# Tuning a minibinder against a Methylobacterium DUF6883 protein

The starting design is an 80-residue minibinder that lays one of its strands alongside a strand of its target, a DUF6883 domain-containing protein from Methylobacterium. All structures and outcomes here are computed rather than measured, with each effect judged by comparing predicted interfaces.

The target sequence, possibly a single domain of the protein: MSPPDWPRSWSLDPRKIDGYLLDEFHIEGGPKARFFKRFGFHLGDPLSLSSALLGHPTETSYIGETVSARGDVKLIFEGPILSPDGRNPHIRTVWRSDATGHAHFVTAVPMT

The starting binder: MKEMRILVIPTQYKDKKGKERIIYIVVYKIEGEKDIYAAKRNTKEALEEYLKELRELGKEYGVDEKNVKIKYEFKIADYN

The two are predicted to dock like this:
Amino acid sequence: MSPPDWPRSWSLDPRKIDGYLLDEFHIEGGPKARFFKRFGFHLGDPLSLSSALLGHPTETSYIGETVSARGDVKLIFEGPILSPDGRNPHIRTVWRSDATGHAHFVTAVPMT
Amino acid sequence: MKEMRILVIPTQYKDKKGKERIIYIVVYKIEGEKDIYAAKRNTKEALEEYLKELRELGKEYGVDEKNVKIKYEFKIADYN
Repeated sequence: MSPPDWPRSWSLDPRKIDGYLLDEFHIEGGPKARFFKRFGFHLGDPLSLSSALLGHPTETSYIGETVSARGDVKLIFEGPILSPDGRNPHIRTVWRSDATGHAHFVTAVPMT
Repeated sequence: MKEMRILVIPTQYKDKKGKERIIYIVVYKIEGEKDIYAAKRNTKEALEEYLKELRELGKEYGVDEKNVKIKYEFKIADYN
């Protein structure tokens, strides 16, 4: 499957890092936080997870897109995330693509 | 004083045929703005042009040239 036009830019809301993906006590995000912390991501350096997520999409990791009932396009990527401990676990990232070629981070899911 | 922080991550990797490649991941944040942004460039020339564009963007947001901070972090990646 050929990738779509590559988004020209990507963005991430850092509150998704501090308040969700690295918050072990979040009701829905806690298991994800424990996963990322196991591979060396931690709240003392939240930029490390943010930058790793922003770098996760590659042309070879693209697996497809979905379109919601409202017409929102989501791009899906699966592959290794570059982790501080070098084990580089496989994850899925989901990005909302807008009509201007920009992608907004939605979520990350461990692949187990 | 409003700052703009830019992190340039030259990432060396091997493609499917084992050839060495490099991609430049550029991450930036402007103080006072909500999101963190990124873009990717395939050559040093494209990287340098993009950094010029980011400095112009900073000016639009009221960031003086001296308050644009650039840091480099080189990485080696395995995308297999």

Binder Ala38, in the third strand, and Ile36, in the preceding loop, form backbone hydrogen bonds with target Trp10 and Leu12, respectively. On the binder's second strand, Ile25 and Val27 rest against a target helix at Gly55 and Ser51. Binder Lys40 reaches the backbone of target Pro57, and binder Lys34 forms a salt bridge with target Asp13.

Each candidate is made from, and compared with, the parent sequence, meaning the best design so far.

## p.Lys16Leu + p.Ala38Arg

Should p.Lys16Leu + p.Ala38Arg be adopted, the target is predicted to be held far more weakly. In the parent, Lys16 only grazes target Thr60, while Ala38 pairs with target Trp10 and sits against Leu54. The candidate cannot be placed reliably. Arginine may be too large for alanine's space, though the substitutions are not tested separately. Neither is kept.

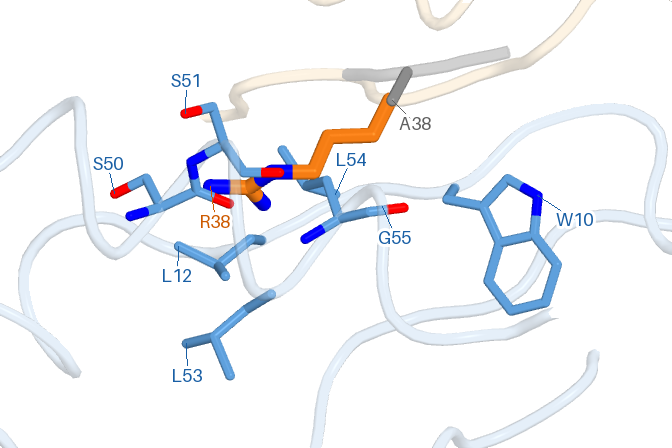
p.Ala38Arg overlaid on the parent's pose near target Trp10, Leu12 and Leu54, with the old side chain gray, the new one orange and target residues blue. The close-ups each come from a single predicted structure, whose polar contacts are dashed; the text follows the consensus of the predictions, so the two can differ.

## p.Val27Lys

The p.Val27Lys variant looks like a worse binder than the parent in the prediction. Val27 lies against target Ser51, and with lysine there, no convincing binding arrangement emerges. A flexible, charged side chain probably makes a poor cover for this part of the helix, so valine stays.

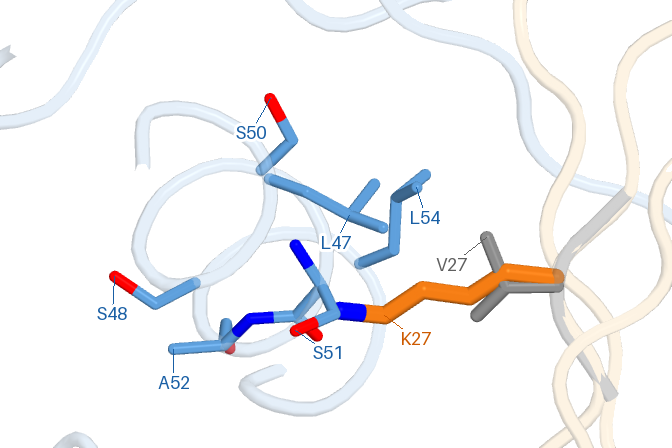
p.Val27Lys overlaid on the parent's pose, beside target Leu47, Ser50 and Ser51.

## p.Val27Ser + p.Ala39Arg

Predicted affinity following p.Val27Ser + p.Ala39Arg decreases relative to the parent. Serine removes the nonpolar bulk that meets target Ser51, while arginine replaces an alanine that just brushes target Arg8 and Trp10. Either could be responsible, and the candidate's position is too uncertain to reveal new contacts. The pair is dropped.

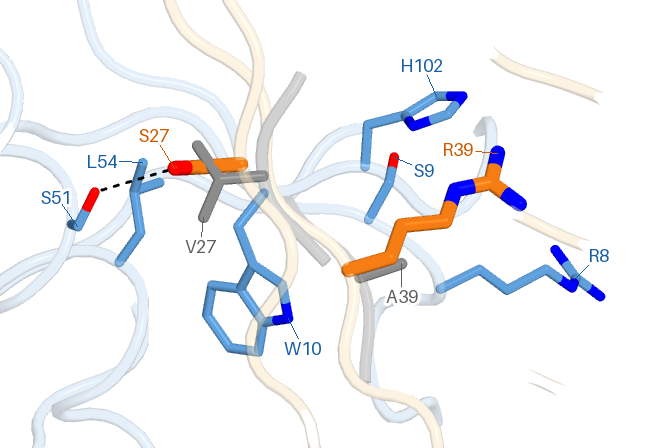
p.Val27Ser + p.Ala39Arg with target Arg8, Trp10, Ser51 and Leu54.

## p.Lys16Phe + p.Ile36Asp

For p.Lys16Phe + p.Ile36Asp, the model reports impaired binding. Binder position 16 remains marginal to the interface. Ile36 has a backbone bond to target Leu12 and nonpolar contacts with Pro14 and Leu54, whereas Asp36 lies against target Leu47 in a shifted pose. A charge plausibly fits these greasy surroundings badly, although phenylalanine may contribute. The starting design remains the parent.

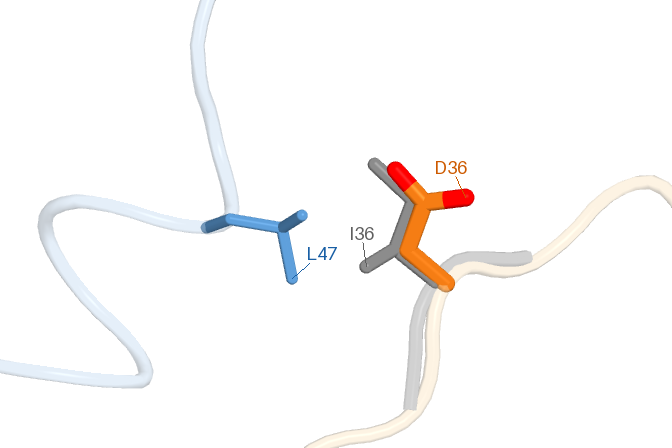
p.Ile36Asp beside target Leu47, with the parent overlaid on the new pose.

## p.Ile9Glu + p.Lys40Arg

With p.Ile9Glu + p.Lys40Arg, the target is expected to be held more tightly. Glu9, like isoleucine before it, hardly reaches target Ser51. Lys40 touches target Trp6 and bonds to the backbone of Pro57. Arg40 keeps that bond, adds one to the backbone of target Leu54, nestles against Trp10 and Leu54, and pairs its own backbone with Trp10.

Arginine's flat, branched tip can serve several backbone carbonyls at once, which may explain the gain. However, the whole binder also shifts: its Tyr13 and Arg21 now engage target Glu59, and its Ile36 loses the bond to target Leu12. Both substitutions enter the parent sequence.

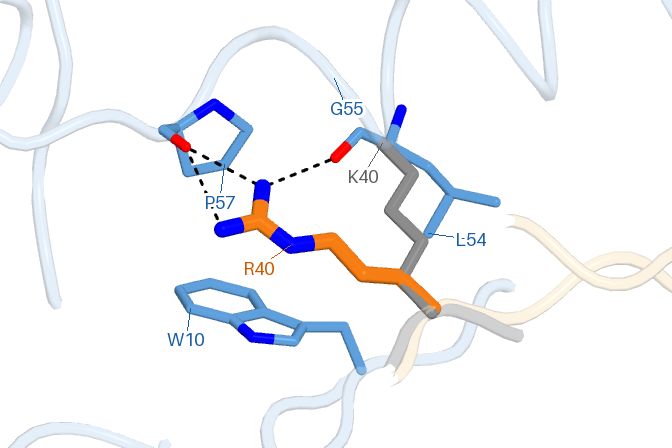
p.Lys40Arg among target Trp10, Leu54, Gly55 and Pro57, with the earlier binder overlaid on the new pose.

## p.Lys16Ile + p.Ile25Arg

As modelled, p.Lys16Ile + p.Ile25Arg looks like a far worse binder than the parent. Ile16 settles against target Thr60 with a backbone hydrogen bond. Arg25 retains isoleucine's contacts with target Ser51 and Leu54 and bonds to the Ser51 backbone. These contacts do not explain the loss, though partly burying a charge at position 25 could be costly. Neither substitution is kept.

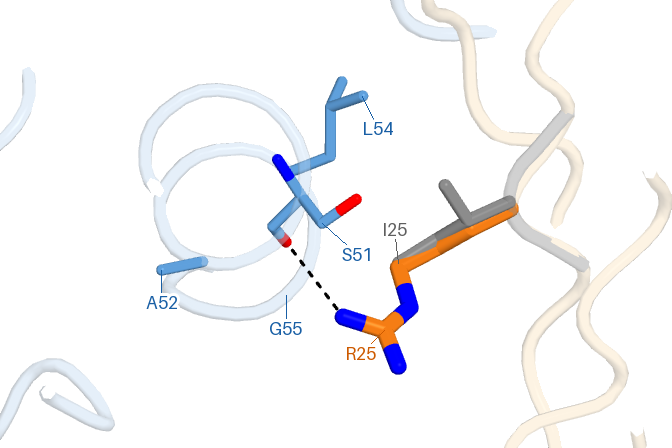
p.Ile25Arg facing target Ser51, Ala52, Leu54 and Gly55.

## p.Ile36Tyr + p.Arg40Ile

Computed affinity after p.Ile36Tyr + p.Arg40Ile falls far below the parent's. No dependable complex is predicted. Tyrosine adds bulk where Ile36 meets target Leu47, and an isoleucine side chain cannot reproduce Arg40's hydrogen bonds to target Leu54 and Pro57. Either change could matter, and both are discarded.

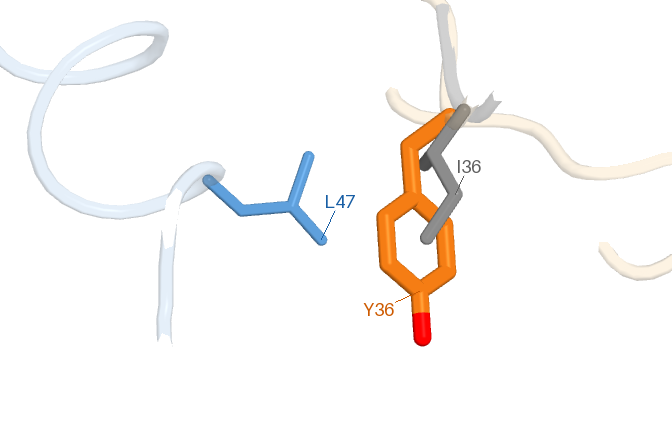
p.Ile36Tyr overlaid on the parent's pose, next to target Leu47.

## p.Arg40Trp

The model's verdict on p.Arg40Trp is severely impaired binding. This substitution alone leaves the binder without a well-defined placement. Tryptophan is large and flat, but its rigid ring probably cannot fit between target Trp10 and Leu54 while supplying arginine's bonds to the backbone. Arg40 stays.

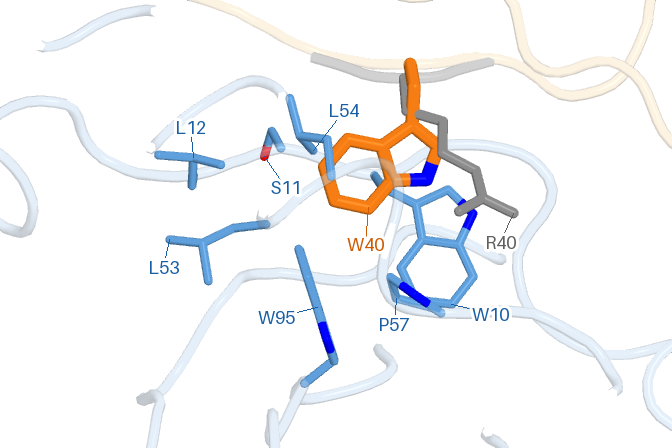
p.Arg40Trp overlaid on the parent's pose, amid target Trp10, Leu54, Pro57 and Trp95.

## p.Tyr13Arg + p.Lys16Arg

Should p.Tyr13Arg + p.Lys16Arg be adopted, the target is predicted to be held about as tightly. Arg13 still leans on target Thr58 but swaps tyrosine's hydrogen bond to Glu59 for bonds to the Gly55 and Pro57 backbones. Arg16 makes no lasting contact, and binder Tyr79 moves from target Gly55 and Thr58 to Pro80 and Ile81. The exchanges seem to cancel, and the parent is unchanged.

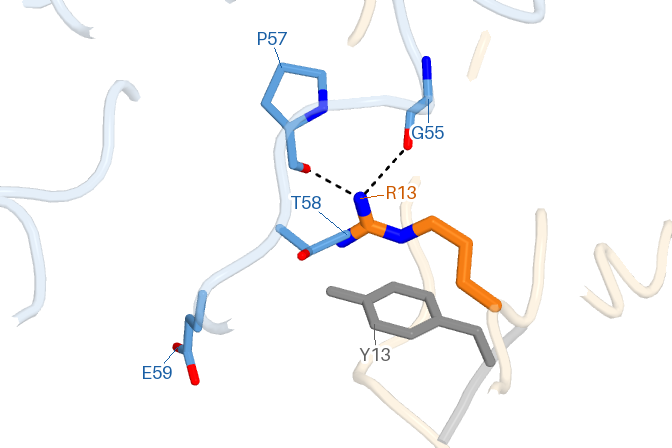
p.Tyr13Arg with target Gly55, Pro57, Thr58 and Glu59.

## p.Ala39Ser

The p.Ala39Ser variant looks like a better binder than the parent in the model. Both alanine and serine lie against target Ser11, so the contacts offer no clear explanation. A small polar side chain may suit that polar neighbor, although no new hydrogen bond appears. Ser39 is carried forward.

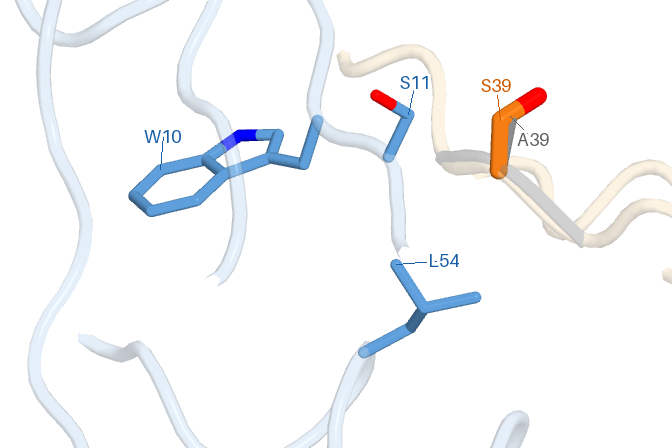
p.Ala39Ser near target Trp10, Ser11 and Leu54.

## p.Ile23Met

Predicted affinity following p.Ile23Met is roughly maintained. Ile23 only skims target Gly55, while the longer methionine rests on it. Elsewhere, binder Lys16 gains a backbone hydrogen bond to target Thr60, and binder Asn42 loses its backbone pairing with target Arg8. With no clear net benefit, the parent stays as it is.

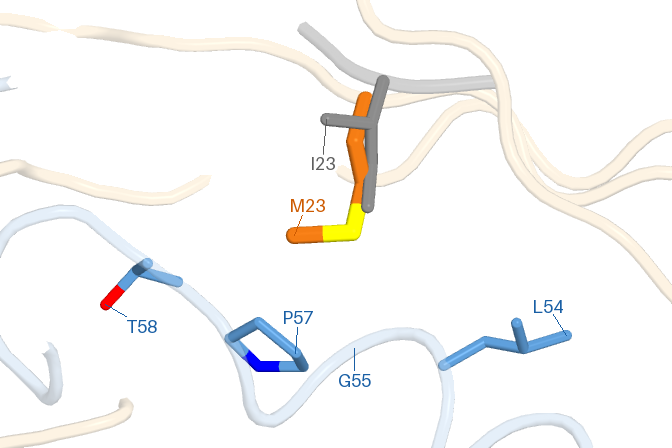
p.Ile23Met beside target Leu54, Gly55, Pro57 and Thr58.

## p.Ser39Phe

For p.Ser39Phe, the model predicts greatly impaired binding. Phe39 still touches target Ser11, binder Glu9 gains a hydrogen bond to target Ser51, and binder Asn42 loses its pairing with target Arg8. That same loss is tolerated in the previous candidate, so it is unlikely to be the whole cause. Since alanine and serine both fare better, a bulky ring may sit awkwardly beside the paired strands. Ser39 is retained.

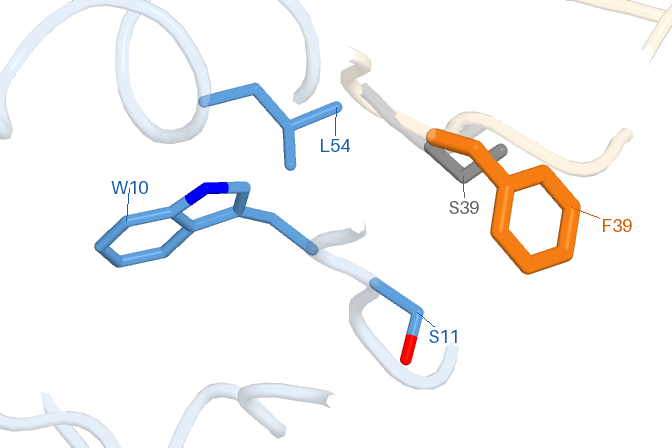
p.Ser39Phe near target Trp10, Ser11 and Leu54.

## p.Ile23Met + p.Val27Phe

With p.Ile23Met + p.Val27Phe in place, the target is expected to be held more tightly. Met23 again reaches target Gly55. Val27 at this stage contacts target Leu47, whereas Phe27 spreads across Leu47, Ser50 and Ser51. Binder Glu9 bonds to target Ser51 and binder Lys16 engages target Glu59 and Thr60, while binder Asn42 and Tyr79 give up some contacts.

Because p.Ile23Met alone makes little difference to the same parent, the gain points to Phe27, by itself or together with methionine. Its broad ring probably covers the helix more fully than valine can. Both substitutions join the parent sequence.

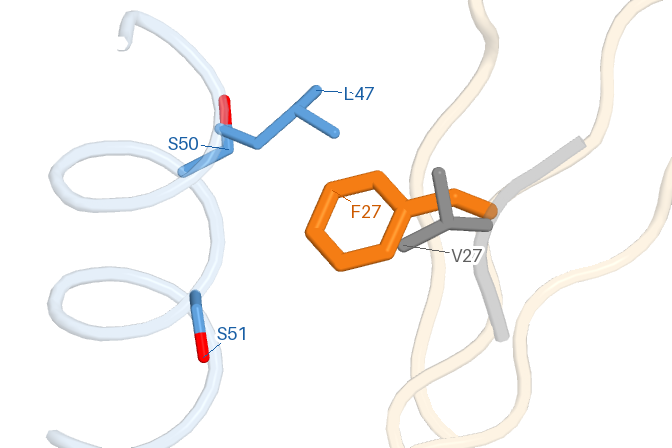
p.Val27Phe against target Leu47, Ser50 and Ser51.

## p.Asn42Tyr + p.Lys75Leu

The p.Asn42Tyr + p.Lys75Leu variant is predicted to be a far worse binder than the parent. Tyr42 trades asparagine's hydrogen bond to the target Pro7 backbone for contact with Trp10. Lys75 barely reaches target Ser51, and Leu75 has no consistent partner. Binder Arg40 also stops packing against target Leu54, and binder Met23 leaves target Gly55. Tyrosine may be disturbing the fit around Arg40, but its effect is not isolated. The pair is dropped.

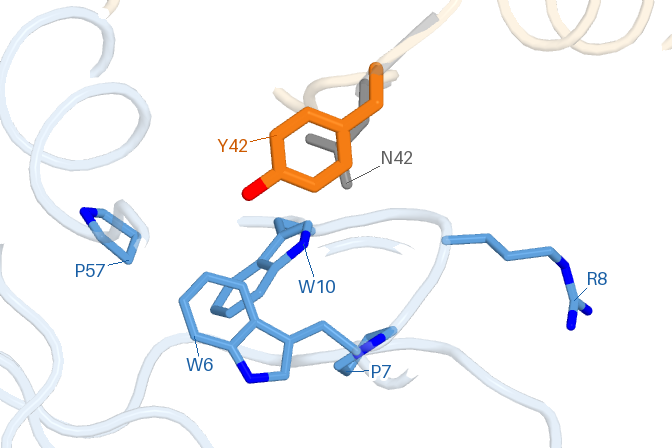
p.Asn42Tyr with target Trp6, Pro7, Arg8 and Trp10.

## p.Met23Ile + p.Ser39Ala

Computed affinity following p.Met23Ile + p.Ser39Ala decreases from the parent's level. Restoring these starting residues loosens the contact of position 23 with target Gly55 and that of position 39 with target Ser11. The result agrees with the earlier preference for Ser39, but leaves methionine's share unresolved. Met23 and Ser39 both stay.

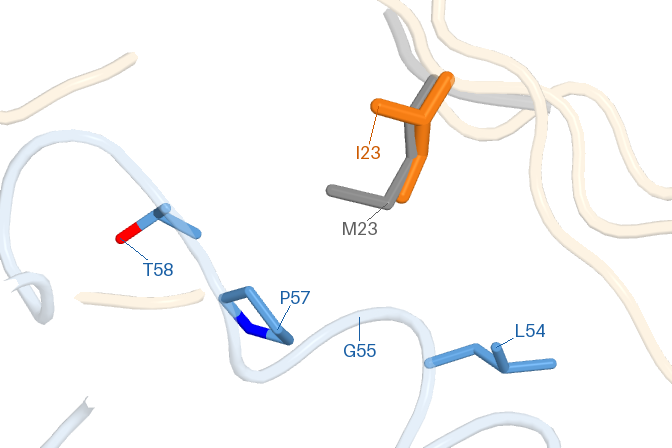
p.Met23Ile beside target Leu54, Gly55, Pro57 and Thr58.

## p.Lys16Glu + p.Tyr79Phe

The model's reading of p.Lys16Glu + p.Tyr79Phe is essentially unaltered binding. Glu16 keeps the backbone bond to target Thr60 and the contact with Glu59, and adds a bond to the backbone of target Met1. Phe79 preserves tyrosine's contacts with target Pro80, Ile81 and Leu82 and also reaches Asn88. A backbone bond needs no particular side chain, and the ring is conserved, which may explain the tolerance. Neither substitution is adopted.

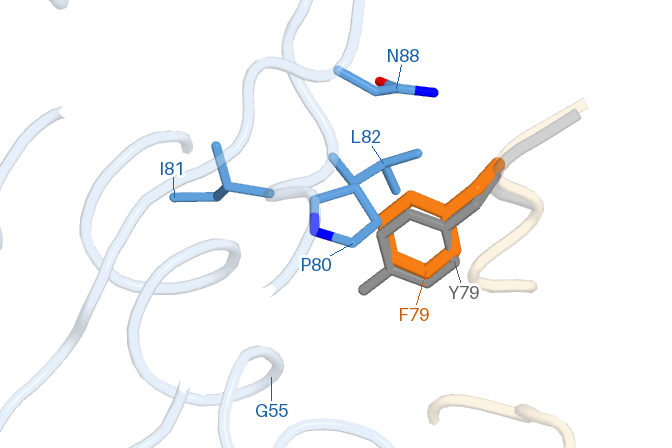
p.Tyr79Phe near target Pro80, Ile81, Leu82 and Asn88.

## The resulting design

The best design overall carries p.Ile9Glu + p.Ile23Met + p.Val27Phe + p.Ala39Ser + p.Lys40Arg. It is predicted to bind far better than the starting design, and its interface is modelled with confidence.

Its sequence: MKEMRILVEPTQYKDKKGKERIMYIVFYKIEGEKDIYASRRNTKEALEEYLKELRELGKEYGVDEKNVKIKYEFKIADYN

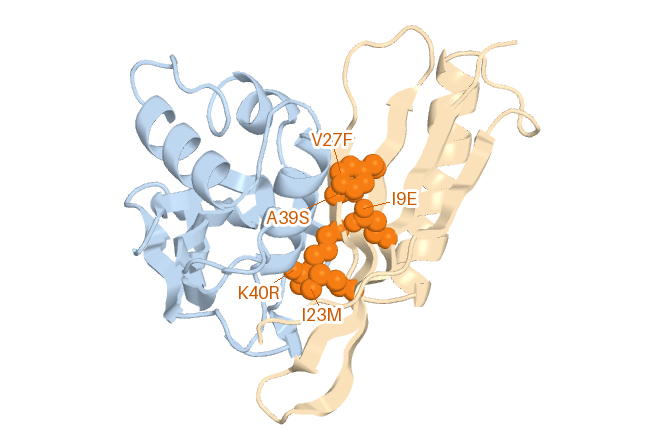
The whole final complex, with the target pale blue, the binder pale orange and side chains that differ from the start as orange spheres.

## What this target wants from a binder

The predictions favor a binder that pairs with the target's strand while covering the neighboring helix. In the final design, binder Ala38 and Arg40 make the backbone bonds to target Leu12 and Trp10. Arginine is the preferred residue tried at position 40, where it also bonds to the backbones of target Leu54 and Pro57. Position 39 favors small, polar serine. Tryptophan at 40 and phenylalanine at 39 are the clearest things to avoid.

Over the helix, the predictions favor nonpolar binder side chains: Phe27 across target Leu47, Ser50 and Ser51, Ile25 beside it, and Met23 at target Gly55, though methionine shows no benefit alone. Lysine at 27 is disfavored.

Paired substitutions give less certain warnings against arginine at binder positions 25 and 38, aspartate or tyrosine at 36, and tyrosine at 42. The edges appear more forgiving: predicted binding holds up in candidates with arginine at 13, either charge at 16, or phenylalanine in place of tyrosine at 79.